# A nanobody against RusA, edit by edit

The starting design was a 115-residue nanobody seated against a loop and an adjoining helix of its target, a RusA family crossover junction endodeoxyribonuclease from Cyanophyceae. All the structures and binding effects described here were computed, and none was observed in an experiment.

Target sequence: MLPCEFILPGRPVSFQTKDQSKLHAWMAMVQKVATQSWEGDRPYDDYVRLKLTYYFDAPSGKEDSVPDSDNIIKPVRAALVGVIFEHDYLASDVISRRKNLNGSFRVRGMSPILAAGFIQGVEFVHVRIEYAPDPADLS

Starting nanobody: QLQLVESGGGLVQAGGSMRLSCAASRNIEYFIMGWHRQAPGKQRELVAKIDSGGPDYADSVKGRFTISRDNTKNTVYLQMNSLKVEDTAVYYCAAIDKEAEYFYWGQGTQVTVSS

Co-folded model of the target and the binder:
Amino acid sequence: MLPCEFILPGRPVSFQTKDQSKLHAWMAMVQKVATQSWEGDRPYDDYVRLKLTYYFDAPSGKEDSVPDSDNIIKPVRAALVGVIFEHDYLASDVISRRKNLNGSFRVRGMSPILAAGFIQGVEFVHVRIEYAPDPADLS
Amino acid sequence: QLQLVESGGGLVQAGGSMRLSCAASRNIEYFIMGWHRQAPGKQRELVAKIDSGGPDYADSVKGRFTISRDNTKNTVYLQMNSLKVEDTAVYYCAAIDKEAEYFYWGQGTQVTVSS
């Protein structure tokens, strides 16, 4: 059941967008993909680590034209409530990154799902939900 | 590090054929290899890929393009037949080395299909 891992195709919608219909469509797509990926019969009811990496496609010097790492967390996390985990607060351990797809690079822990995302050659969000780390080991 | 060098591009008449090569600096037998293209003003798209399970193609090129691999030469090919003007693009080779956990791009080769 955990870890749960999937690819969200396309450009994530920022929480700060004024276009609410675009935001709701993004969240609906997140919920759909998460539902297809989740193998449990109910949402997980304990703490998790939520890992988001936005692999974006922007020309050099235009990296500020894409959503920031902090603005993609809320829509994605909210769409996972009631699907992957029961409540927002269970996903309080969050890693959110972005990386431009404008060259060769190394990704430690490259899974088959992530490799399938890379070979497509277009931007996407990689999502991984894991068991929360040991609360006595904050690294 | 792996280096990927594309070659074989150029000018070709519509309906013609062309073969692209992607020479790798070392063994690629167990990599996922891909060909991508980017037309002017368009987003990059996957054209074909090949892994241990065999080849896979974009719908727009099925039946016209063939990806293949020669492990003795560390080279991946894209055979392009029945070329159309809309196939005009820069073609890029990509590789995923799952063991080293690395993603590589080549620098591209131009293909121009004239009517």

Residues are numbered sequentially along each chain, without an antibody numbering scheme. The nanobody's third binding loop, CDR3, ran alongside the target loop, with binder Glu101 and Phe103 making backbone hydrogen bonds to target Val107 and Phe105, respectively. Binder Ile32, His36, Lys49 and Ile96 gathered around Ile119 on the target helix. From the framework, Leu46 rested against target Gln120, and Trp105 against target Gly103 and Gly121.

## CDR3 along the target loop and helix

Each round edited the current lead, the best design up to that point. Round 1 made Y104E in the starting design, replacing a CDR3 tyrosine that only grazed target Ser104. There was reason to expect much weaker binding, and the variant had no reliable placement on the target. So faint a contact does not explain the loss, though the ring may have supported the shape of CDR3.

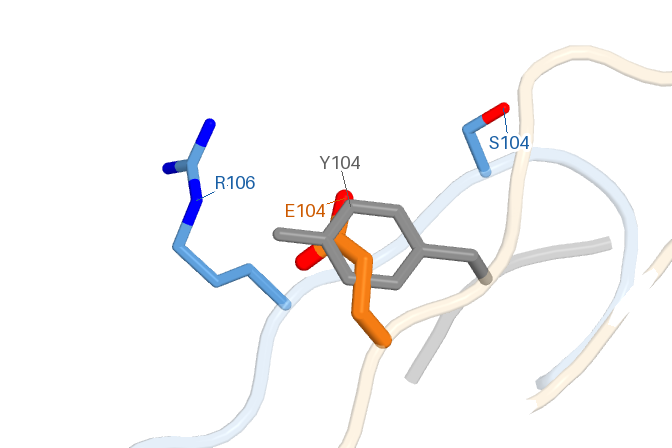
Y104E beside target Ser104 and Arg106, with the old side chain in gray, the new one in orange and target residues in blue. Throughout, dashed lines are the polar contacts of just the one model drawn; only those that persist from model to model count as bonds in the text.

Round 2 tried I96M at the base of CDR3, where the isoleucine sat against target Ala115 and Ile119. Our model estimated that the edit sharply diminished binding, and no dependable complex emerged. Methionine is also hydrophobic, but its longer, flexible chain may have fitted the helix less well than a compact, branched one.

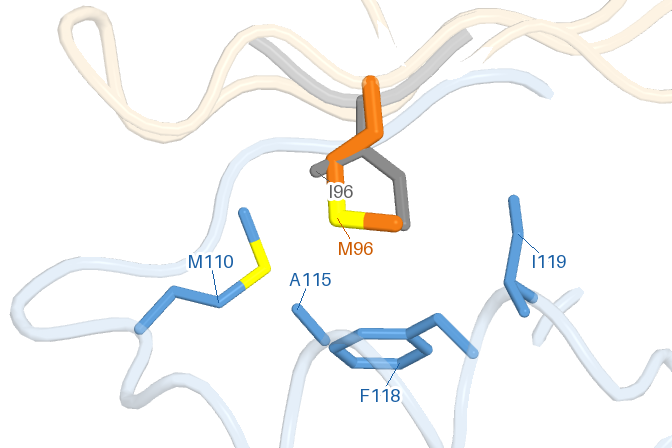
I96M among target Met110, Ala115, Phe118 and Ile119.

Round 3 paired E99T with Y102R. Binder Glu99 had no lasting target contact, while Tyr102 lay across target Ser104, Phe105 and Arg106. Relative to the current lead, the variant was predicted to be a far poorer binder, and its position was uncertain. Setting an arginine beside target Arg106 could have caused repulsion, although this round could not separate the two edits.

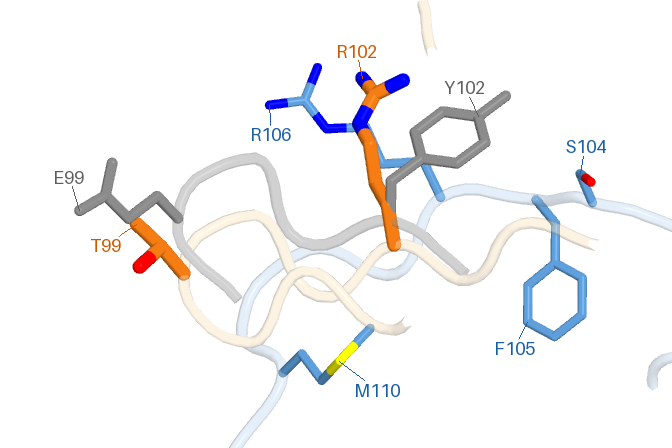
Y102R and E99T laid onto the earlier design's pose, with target Ser104, Phe105, Arg106 and Met110.

Round 4 returned to the isoleucine facing target Ala115 and Ile119 with I96W. The note on this edit was that predicted binding went down steeply. No clear binding arrangement was found, plausibly because tryptophan's double ring was too bulky for the space against the helix.

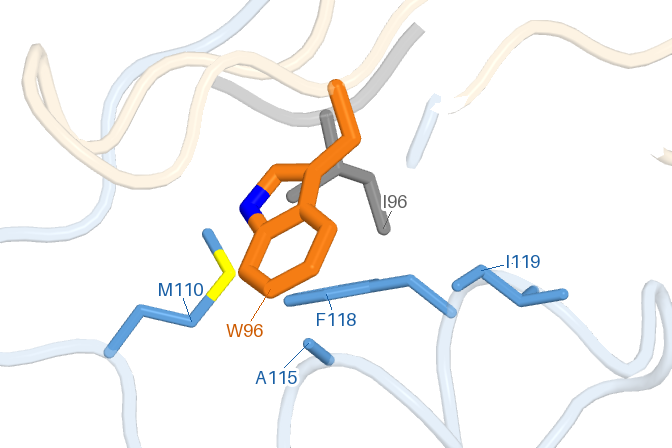
I96W with target Met110, Ala115, Phe118 and Ile119.

Round 5 made E101L. Besides pairing its backbone with target Val107, binder Glu101 leaned on target Arg108 and Met110 and hydrogen-bonded to the backbone of Gly109 and Met110. Binding-wise, the variant was modelled as badly impaired, with no settled place on the target. Leucine's side chain cannot accept hydrogen bonds, so it probably left that stretch of target backbone without a partner. The starting design was still the lead.

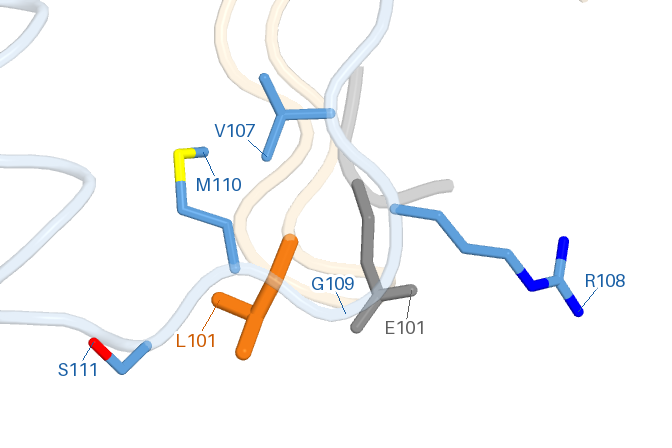
E101L beside the target loop from Val107 to Ser111.

## CDR1 and the contacts around target Arg106

Round 6 combined M33V in CDR1 with A100E in CDR3. Binder Met33 had no consistent contact with the target, and Ala100 just brushed target Arg106. There was reason to expect much stronger binding, and both edits were carried forward in a new lead.

Binder Glu100 formed a salt bridge and a backbone hydrogen bond with target Arg106, while Val33 lightly touched target Ile119. Farther away, framework Arg44 gained a salt bridge to target Asp57. An acid is a natural partner for arginine, but valine might also have helped from within the nanobody, so the credit belongs to the pair.

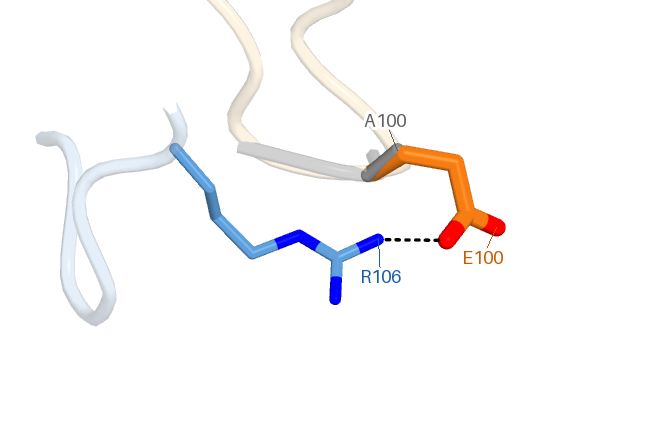
A100E next to target Arg106.

Round 7 tried E101Y, replacing the glutamate that held the target loop from Val107 to Met110. Our model estimated that this greatly diminished binding, and it could not place the variant with confidence. Tyrosine can form hydrogen bonds, but a hydroxyl on a large ring was probably a poor substitute for a carboxylate against the target backbone.

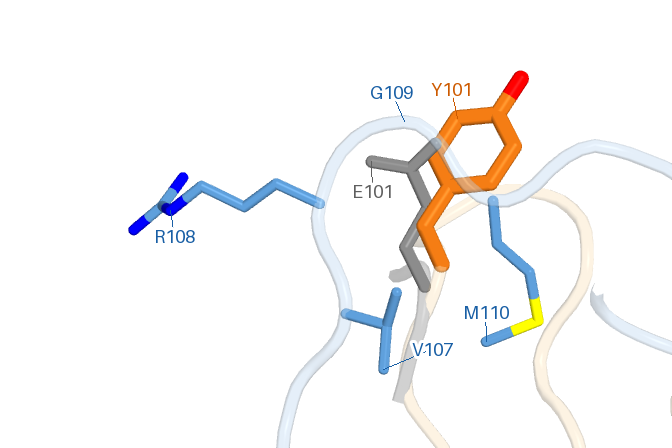
E101Y with target Val107, Arg108, Gly109 and Met110.

Round 8 made E100R and F103L. Binder Glu100 had bridged to target Arg106, and Phe103 had nestled against target Phe105 and Phe118. Relative to the current lead, the variant was predicted to be a roughly equivalent binder, and it was not adopted.

Binder Leu103 kept the phenylalanine's contacts, including the backbone pairing. Arg100 kept the backbone hydrogen bond to target Arg106 but lost the salt bridge, and the bridge from binder Arg44 to target Asp57 went too. This suggested that neither bridge was essential, unless the leucine made up for their loss.

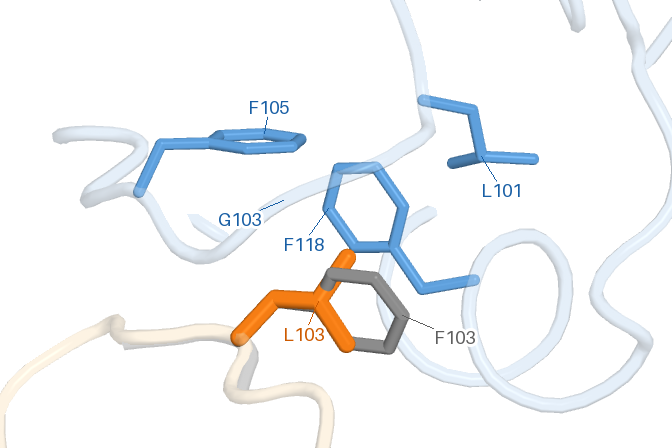
F103L among target Leu101, Gly103, Phe105 and Phe118.

Round 9 coupled G34R with E101V. Gly34 in CDR1 had skimmed target Ile119, while binder Glu101 had gripped the target backbone at Gly109 and Met110. The note on this pair was that computed binding fell a long way, leaving no trustworthy complex. Valine lacks the carboxylate, and arginine may have crowded the space left by glycine; either could have been enough.

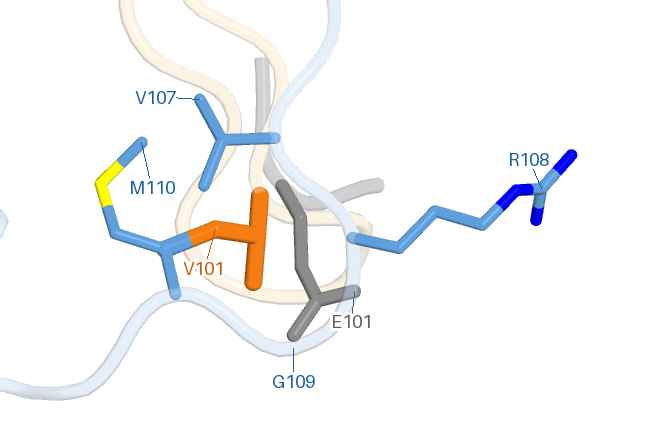
E101V with target Val107, Arg108, Gly109 and Met110.

Round 10 brought E100A and Y102R together, changing both the acid paired with target Arg106 and the ring lying over target Ser104, Phe105 and Arg106. Binding-wise, the variant was predicted to be severely impaired, and its contacts could not be assigned. Removing a negative charge and adding a positive one likely made CDR3 less welcoming to the target's arginine.

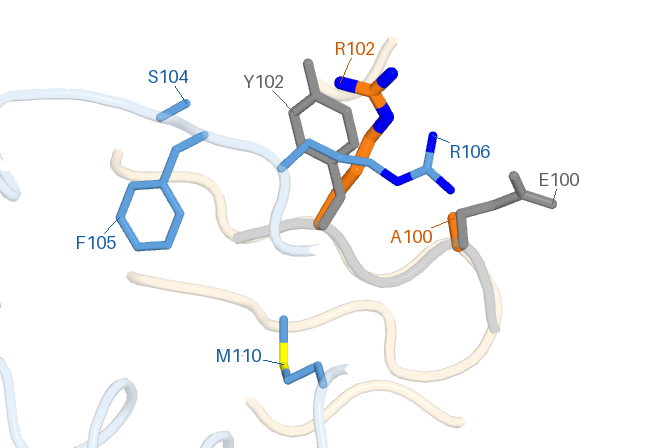
Y102R and E100A near target Ser104, Phe105, Arg106 and Met110.

## The helix face and its neighbors

Round 11 made I96G and E100Q. In the current lead, Ile96 touched target Met110, Ala115 and Ile119, and Glu100 paired with target Arg106. There was reason to expect far weaker binding, and no convincing fit appeared. Glycine removed a hydrophobic side chain and glutamine removed a charge. Since position 100 had accepted arginine in round 8, the glycine was the likelier cause, though it was not tested alone.

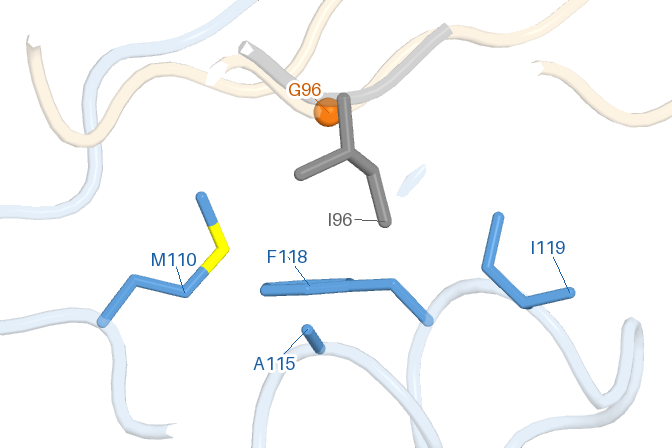
I96G facing target Met110, Ala115, Phe118 and Ile119.

Round 12 tried K98M, at a CDR3 lysine with no regular partner on the target. Our model estimated that the edit boosted binding, and the variant became the current lead.

Binder Met98 settled against target Met110, Pro112 and Ala115, where the loop meets the helix. This nonpolar patch probably suited methionine because it offers much of lysine's reach without the charged tip. In the framework, Arg44 also gained a hydrogen bond to target Asn102, and Trp105 gained one to the backbone of target Leu101.

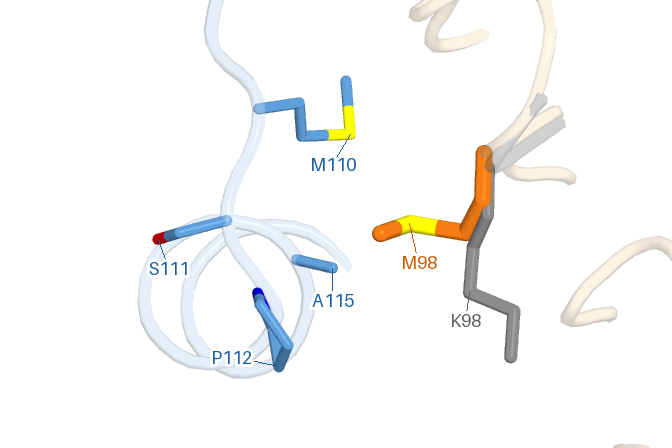
K98M beside target Met110, Ser111, Pro112 and Ala115.

Round 13 made I96P, again changing the side chain that met target Met110, Ala115 and Ile119. Relative to the current lead, this was predicted to make a poorer binder. Proline still reached target Met110 and Ala115, but no longer Ile119. Binder Lys49 also lost touch with that isoleucine, and Arg44 lost its hydrogen bonds to target Asn102 and Gly121. New contacts from binder Met98 to target Ser111 and from binder Phe103 to target Ile119 apparently did not compensate for proline's shorter reach.

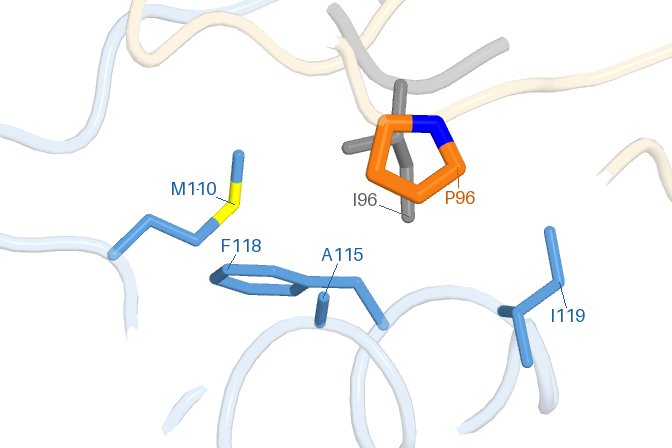
I96P with target Met110, Ala115, Phe118 and Ile119.

Round 14 tried Y102F, removing the hydroxyl from the ring that rested on target Phe105 and Arg106. The note on this edit was that predicted binding stayed about level, so the lead kept its tyrosine. Phenylalanine retained those contacts and also touched target Ser104, suggesting that the ring mattered more than the hydroxyl.

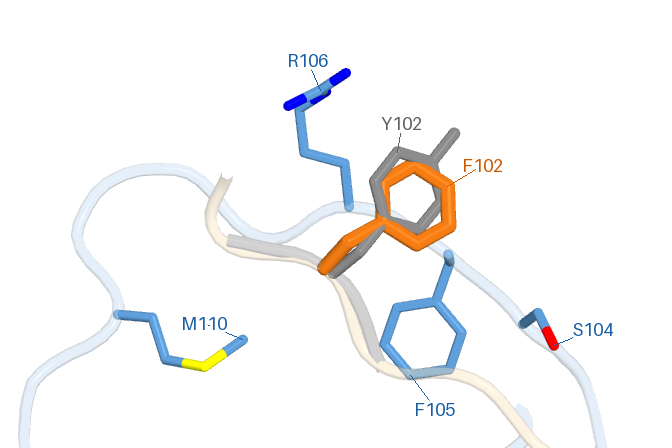
Y102F near target Ser104, Phe105, Arg106 and Met110.

Round 15 made I32V, shortening a CDR1 side chain that pressed against target Ile119. Binding-wise, the variant was modelled as impaired. Valine still met the same target residue, but binder Trp105 lost its hydrogen bond to the backbone of target Leu101. The missing carbon may have loosened the fit and shifted how the nanobody sat.

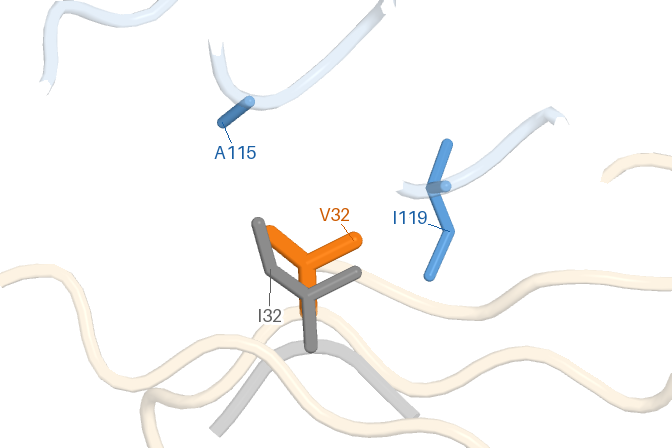
I32V beside target Ala115 and Ile119.

## The CDR3 turn and the target's arginines

Round 16 combined M98G with E100D. Binder Met98 had covered target Met110, Pro112 and Ala115, and Glu100 had engaged target Arg106. There was reason to expect much weaker binding, and the variant found no well-defined position. Glycine presumably gave up the hydrophobic patch and loosened CDR3, while aspartate kept the charge with less reach. Their shares of the loss could not be separated.

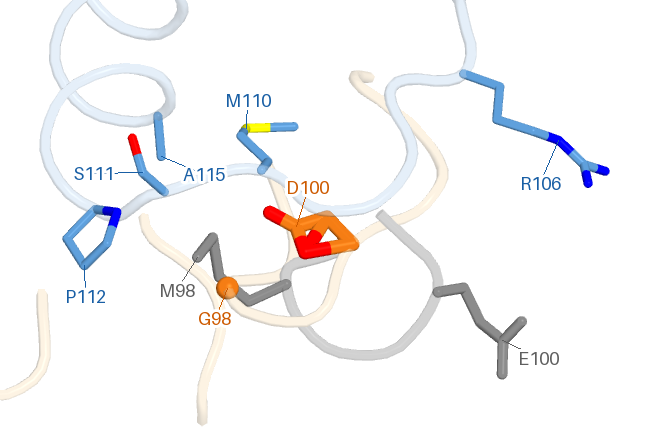
M98G and E100D with target Arg106, Met110, Ser111, Pro112 and Ala115.

Round 17 made E101D and Y102E. In the current lead, Glu101 had a salt bridge to target Arg108 alongside its bonds to the target backbone, and Tyr102 lay on target Phe105 and Arg106. Our model estimated that the pair strongly diminished binding.

Binder Asp101 kept the hydrogen bonds but lost the salt bridge. Glu102 gained a bridge to target Arg106 but left target Phe105, and binder Met98 came away from target Met110. The new charge pair seemed unable to repay the combined cost of a shorter acid and a missing ring.

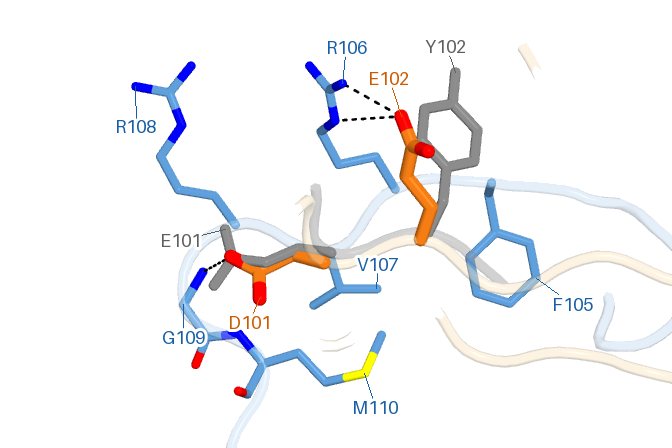
E101D and Y102E along the target loop from Phe105 to Met110.

Round 18 tested Y102R alone, replacing the ring that lay against target Phe105 and Arg106. Relative to the current lead, the variant was predicted to be a much poorer binder. Binder Arg102 still touched target Arg106, bringing like charges together, and no longer met target Phe105. Binder Glu101 gained contact with target Gly109, while Arg44 lost its bond to target Asn102. Repulsion and the loss of the ring were the likely causes, and they may also account for much of the loss in rounds 3 and 10.

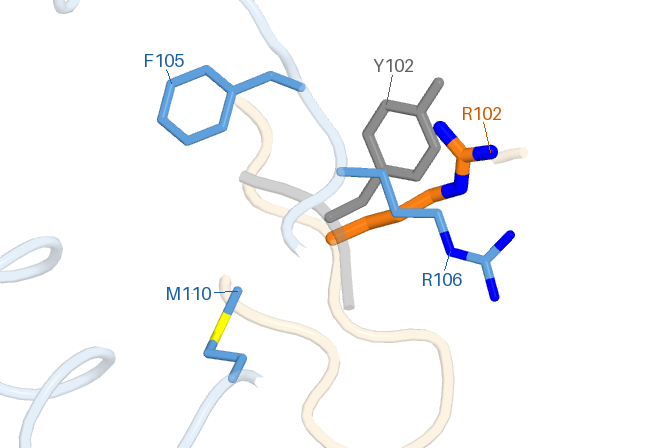
Y102R beside target Phe105, Arg106 and Met110.

## The whole interface

The best design overall was the lead from round 12, carrying M33V, K98M and A100E. It was predicted to bind far better than the starting design, and its interface was modelled with confidence.

Final nanobody: QLQLVESGGGLVQAGGSMRLSCAASRNIEYFIVGWHRQAPGKQRELVAKIDSGGPDYADSVKGRFTISRDNTKNTVYLQMNSLKVEDTAVYYCAAIDMEEEYFYWGQGTQVTVSS

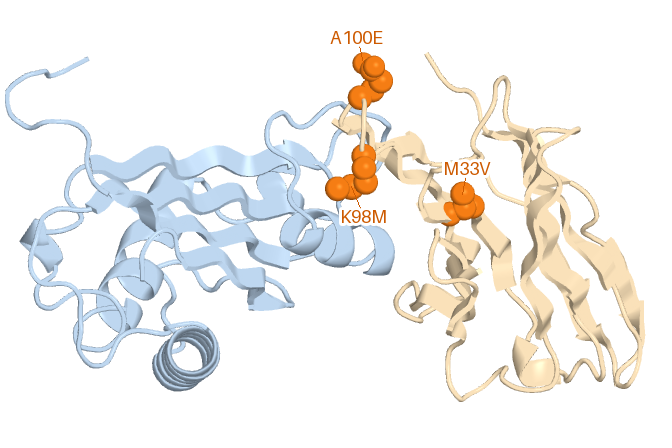
The whole final complex, with the target in pale blue, the binder in pale orange and the side chains from M33V, K98M and A100E as orange spheres.

On the target helix, the predictions favor closely fitted hydrophobic side chains: isoleucine at binder positions 32 and 96 against target Ile119, and methionine at 98 over target Met110, Pro112 and Ala115. Shape appears to matter, since even I32V and I96M lowered predicted binding. Framework Arg44 and Trp105 extend the interface, though neither was varied.

Along the target loop, they favor backbone pairing supported by glutamate at binder position 101 and an aromatic ring, tyrosine or phenylalanine, at 102. Position 103 suits a hydrophobic side chain, with leucine tolerated alongside E100R. Glutamate at 100 and valine at 33 are favored as a pair, although the salt bridge to target Arg106 may be dispensable.

The predictions argue against resizing binder Ile96, trading Glu101 for a hydrophobic or aromatic residue, replacing Tyr104 with an acid, or giving up the ring at 102 for a charge, especially a positive one beside target Arg106.